A phenylalanine on an exposed loop marks the binding site of this target, a UspA domain-containing protein. Beside it lie a helical face rich in nonpolar side chains and a cluster of acidic residues. The binder is a 92-residue minibinder. Every structure and binding effect described here is a computational prediction, not a measurement.

Target sequence: MKNILIPYDFSNTAINALNYTKKMFDGLEVNIFLLDVYISNPSEMMSDEKNDIYFNEIDNEIEDELKYLVDVLQKEKNNFSYEYVVKSNTLTKAVVNTIQEKNIDLVVTGTKGTKSLAETFIGTNTMKIINANNLCPVLVVPTDYKFLNFNQIVFSTNYKRAFNTKELGYLNWLTTFKKCKLEVVNLAEESFLSTKQQTNKENLKVILSNLNVEYKKLEWAASETNTIEKHIEITKSQLLVLINHKYTFFNQFLEENVVKKAAFHSKIPLLILPEIS

Starting binder: DERRRAIVEELARQVEAAVAAFRAAGSTPEARARLEADLDRIHRRAEEEDLLEDPPEESFDSDDELLYEGHRMLRKLRFVRAILILEGEQAQ

The binder's third helix supplies most of the starting interface, including Phe79, which meets the target's loop phenylalanine, Phe10. Each variant is built from, and compared with, the best design so far, called the incumbent.

## Variant 1: H43Y

Problem: What does H43Y, in the binder's second helix, do to the interface?

Solution: The modelled interface improves. The histidine only grazes the target's Asn12, whereas the tyrosine rests against Ser11 and Asn12 and hydrogen-bonds to the Asn12 backbone. The longer side chain, with its terminal hydroxyl, seems to span a gap that histidine cannot. This variant becomes the incumbent.

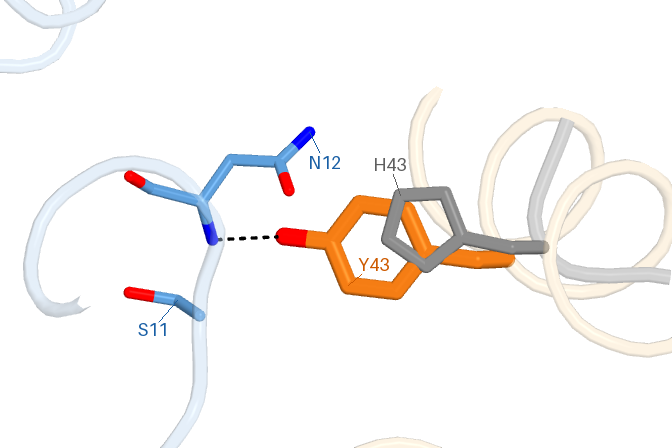
H43Y beside the target's Ser11 and Asn12, with the old side chain gray, the new one orange and target residues blue. These views use one predicted model apiece and draw its polar contacts as dashes; the description keeps to bonds found in a majority of the models.

## Variant 2: I83A and L86V

Problem: How does the third helix fare with two smaller side chains, I83A and L86V?

Solution: Predicted binding is weaker. Ile83 touches the target's Tyr68 and Leu69, but alanine reaches only Tyr68. Val86 keeps the leucine's contacts with the target's Val72 and Leu73 and adds Leu69. The binder repositions, gaining contacts with the target's Ser43 and Met46 while its own Tyr43 loses its hold. Reduced nonpolar bulk is a plausible cause, though neither edit can be singled out. Both are dropped.

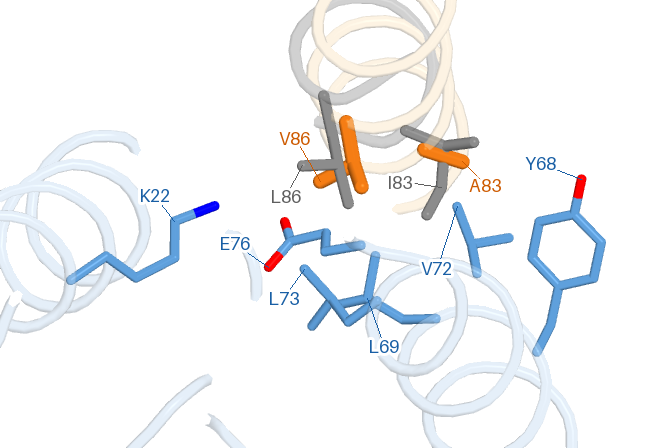
I83A and L86V near the target's Tyr68, Leu69, Val72 and Leu73.

## Variant 3: Y68R

Problem: What follows from Y68R, which puts a positive charge in the third helix?

Solution: The prediction is essentially unchanged. The binder's tyrosine lies against the target's Tyr54 and Ile58. Arginine keeps Tyr54, trades Ile58 for Met46, and hydrogen-bonds to Asn51 and the Asn41 backbone. Elsewhere, salt bridges to the target's Lys112 and Asp36 disappear, as does a contact with Ser11. Gains and losses appear to cancel, and the incumbent stays.

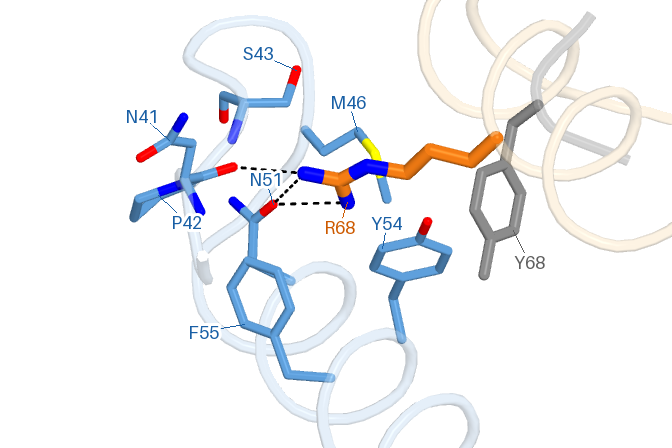
Y68R among the target's Asn41, Met46, Asn51 and Tyr54.

## Variant 4: R78F

Problem: What is the effect of R78F, an aromatic ring in place of a third-helix arginine?

Solution: The variant comes out far behind in the prediction. Arg78 lies along the target's Phe10 and hydrogen-bonds to the backbone of Asp9. With phenylalanine, the binder cannot be placed reliably, so there are no new contacts to read. A ring could in principle pack with Phe10, but it cannot donate that hydrogen bond, which may explain the loss. Arg78 is kept.

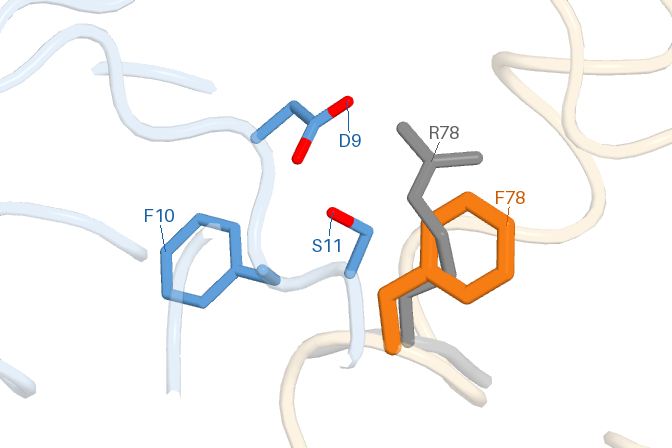
R78F next to the target's Asp9, Phe10 and Ser11.

## Variant 5: P56I

Problem: How does P56I, in the loop before the third helix, affect the design?

Solution: The edit is expected to hurt. The proline has no consistent partner, and isoleucine merely brushes the target's Ile39. Meanwhile, the binder's Gln90 loses its hydrogen bond to the target's Glu76. The contacts do not show how the loop edit causes this, and the incumbent is unchanged.

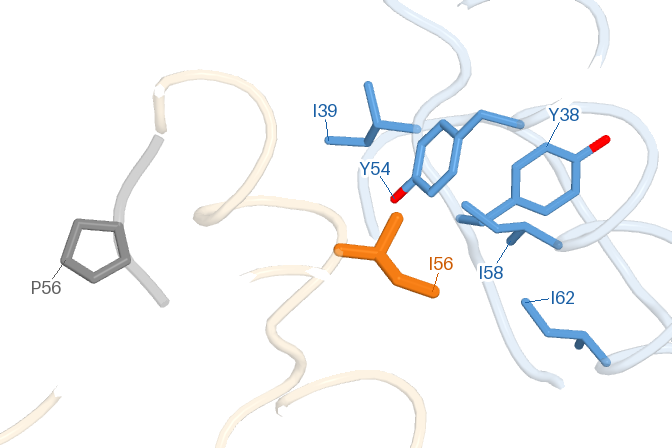
P56I near the target's Ile39, with the old binder laid onto the new pose.

## Variant 6: F60D and L86F

Problem: What happens when F60D in the loop accompanies L86F in the third helix?

Solution: The modelled interface deteriorates sharply. In the incumbent, Phe60 only skims the target's Asn41 and Tyr54, while Leu86 sits against Val72 and Leu73. The variant yields no dependable binding arrangement. A ring at 86 may be too bulky, or the new charge may unsettle the loop; the pair cannot distinguish these. Neither edit is retained.

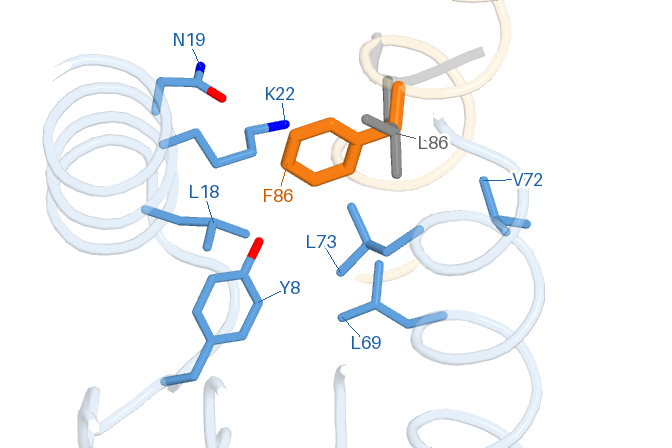
L86F near the target's Leu69, Val72 and Leu73.

## Variant 7: R72L

Problem: What comes of R72L, which removes a charge from the third helix?

Solution: This variant is inferior by the score. Arg72 forms salt bridges with the target's Glu57 and Glu61, and leucine replaces them with a nonpolar contact to Ile58. The binder moves, its Tyr43 disengages, and its Asp54 comes close to the like-charged Glu61 of the target. New contacts with the target's Lys50 and Met46 do not compensate. The acidic patch seems to favor a positive partner, and Arg72 remains.

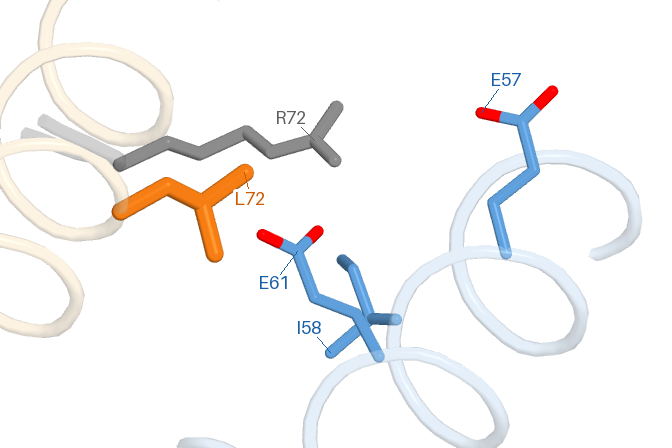
R72L facing the target's Glu57, Ile58 and Glu61.

## Variant 8: Q90E

Problem: How does the design respond to Q90E, near the end of the third helix?

Solution: Predicted binding is much weaker. Gln90 touches the target's Glu76 and hydrogen-bonds to both it and the Val72 backbone. Glutamate is similar in shape, but it lacks the amide's hydrogen-bond donor and would probably repel Glu76. It makes only glancing contact with the target's Lys75. The binder settles differently, forming a few contacts elsewhere but losing those of its Tyr43. The edit is discarded.

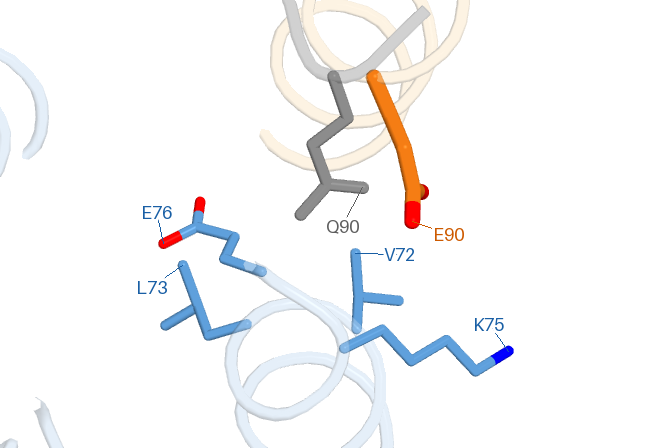
Q90E beside the target's Val72, Lys75 and Glu76.

## Variant 9: A82R

Problem: What does A82R, in the middle of the third helix, do to the prediction?

Solution: It is expected to hurt badly. The alanine's methyl group nestles against the target's Phe10 and Ile15, and with arginine no trustworthy complex emerges. A long, charged side chain probably cannot fit this close, nonpolar spot. Ala82 stays.

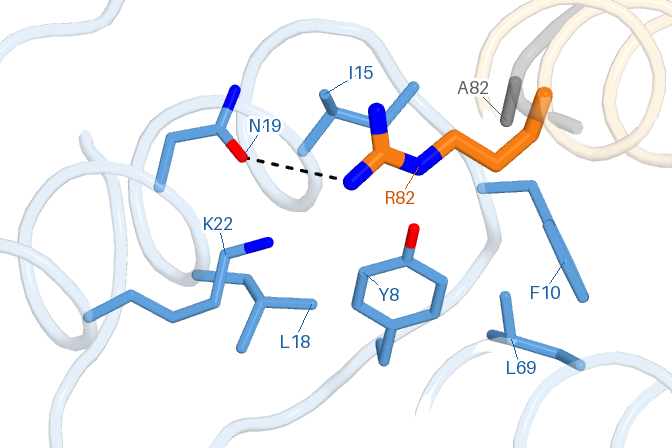
A82R near the target's Phe10 and Ile15.

## Variant 10: D61H and I83L

Problem: How do D61H in the loop and I83L in the third helix fare together?

Solution: The pair is far inferior by the score. Binder position 61 stays marginal, grazing the target's Lys50 instead of Met45. Leu83 touches the target's Tyr68 and Leu69, just as isoleucine does. The binder nevertheless slides, and its Tyr43 lets go. The local contacts do not explain so large a decline, and neither edit goes forward.

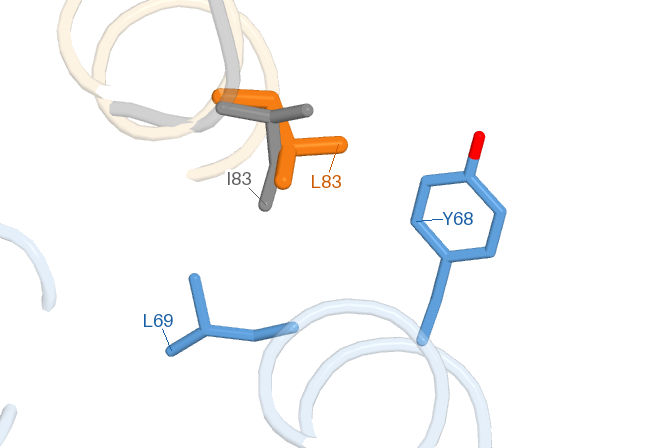
I83L against the target's Tyr68 and Leu69.

## Variant 11: E53Q and I83K

Problem: What results from combining E53Q in the loop with I83K in the third helix?

Solution: The modelled interface deteriorates greatly. Glu53 forms a salt bridge with the target's Lys112, whereas neutral glutamine finds no lasting partner. Lys83 keeps the target's Tyr68 but loses Leu69. As the binder shifts, its Ala82 leaves the target's Ile15 and its Gln90 leaves Glu76. The lost ion pair and the charge on a nonpolar patch could each contribute. The incumbent stands.

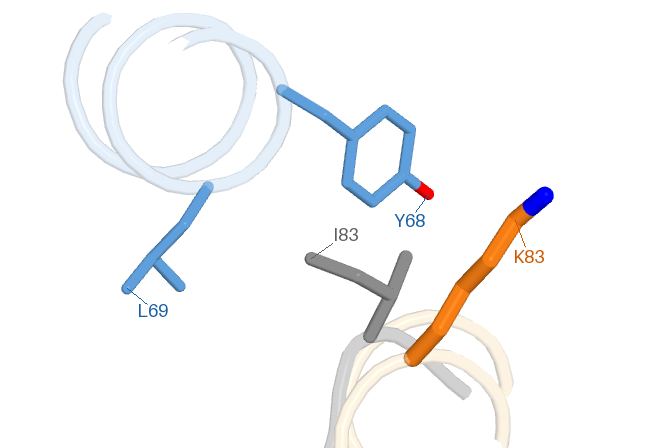
I83K by the target's Tyr68 and Leu69.

## Variant 12: E57N and A82V

Problem: What is the effect of E57N in the loop together with A82V in the third helix?

Solution: The variant comes out about level in the prediction. The binder's Glu57 touches the target's Asn41, while asparagine only brushes Tyr54. Val82 preserves the contacts with the target's Phe10 and Ile15, suggesting room for a modest nonpolar side chain. The binder's position changes, and new contacts with the target's Lys50 and Ser43 may offset the loss of those made by its own Tyr43. The edits are not adopted.

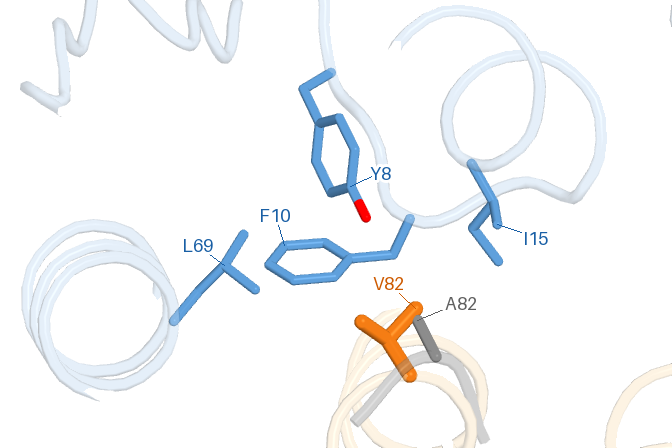
A82V against the target's Phe10 and Ile15.

## Variant 13: R75N and L86K

Problem: What happens with two third-helix edits, R75N and L86K?

Solution: Predicted binding is far weaker. Arg75 forms salt bridges with the target's Asp36 and Glu65 and leans on Ile62, while Leu86 covers Val72 and Leu73. The variant has no reliable placement. Asparagine cannot form salt bridges, and lysine brings charge to a nonpolar surface, so either edit might be responsible. Both are set aside.

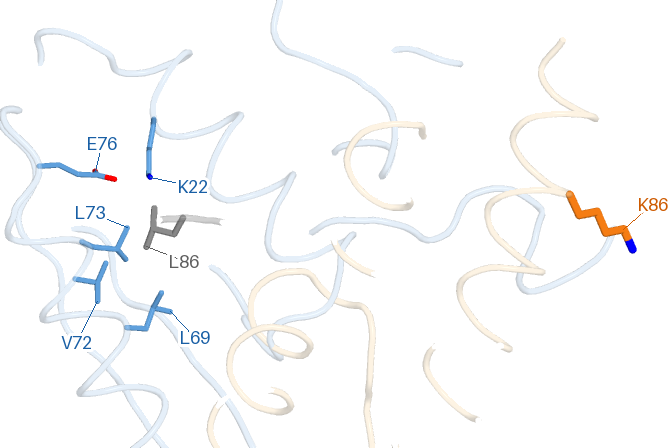
L86K near the target's Val72 and Leu73, with the variant laid onto the earlier design's pose.

## Variant 14: E36L and P56I

Problem: How does E36L in the second helix fare alongside P56I in the loop?

Solution: This variant is superior by the score. Neither glutamate nor leucine at binder position 36 makes regular contact with the target. Ile56, unlike the proline, now rests against the target's Val37, a suitable nonpolar partner. Because P56I alone is predicted to hurt, E36L appears to matter, perhaps by altering how the binder holds its shape. The contacts do not reveal how, and E36L is not tested alone. Both edits are carried forward.

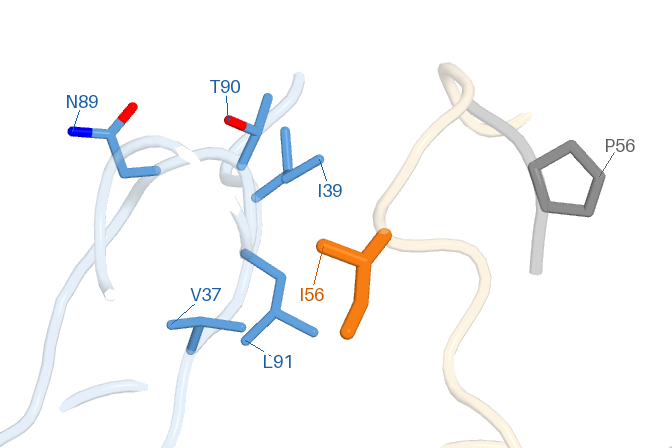
P56I beside the target's Val37, with the old binder laid onto the new pose.

## What the target wants

The best design overall is variant 14, which carries E36L, H43Y and P56I. It comes out far ahead of the start in the prediction, and its interface is modelled with confidence.

Final binder: DERRRAIVEELARQVEAAVAAFRAAGSTPEARARLLADLDRIYRRAEEEDLLEDPIEESFDSDDELLYEGHRMLRKLRFVRAILILEGEQAQ

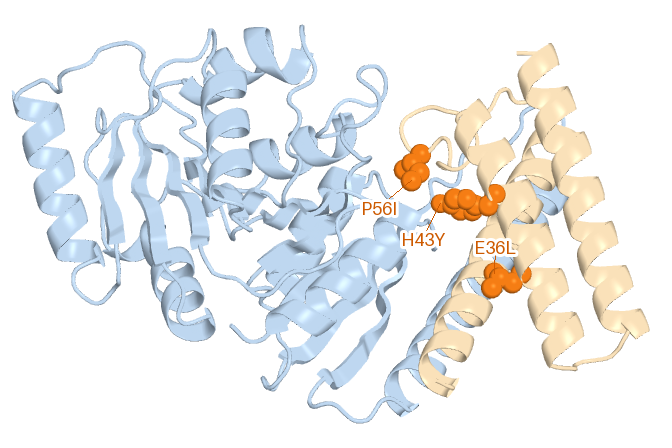
The final complex, with the target pale blue, the binder pale orange and side chains that differ from the start as orange spheres.

The predictions favor a third helix that lays nonpolar residues along the target's nonpolar face. The binder's Phe79 and a small residue at 82 meet the target's Phe10, while Ile83 and Leu86 cover Tyr68, Leu69, Val72 and Leu73. Every variant altering 83 or 86 falls behind, although each carries two edits.

Around this core, the predictions favor arginines at binder positions 72 and 75 for the target's acidic residues, and Arg78 and Gln90 as hydrogen-bond donors. Tyrosine at 43 adds a hold on the target's Ser11 and Asn12. Binder position 68 accepts tyrosine or arginine, and Ile56 is favored only in company with Leu36.

The edits to avoid, by these predictions, are those that put a large charged residue at 82, an acid at 90 opposite the target's Glu76, or a nonpolar side chain in place of Arg72 or Arg78.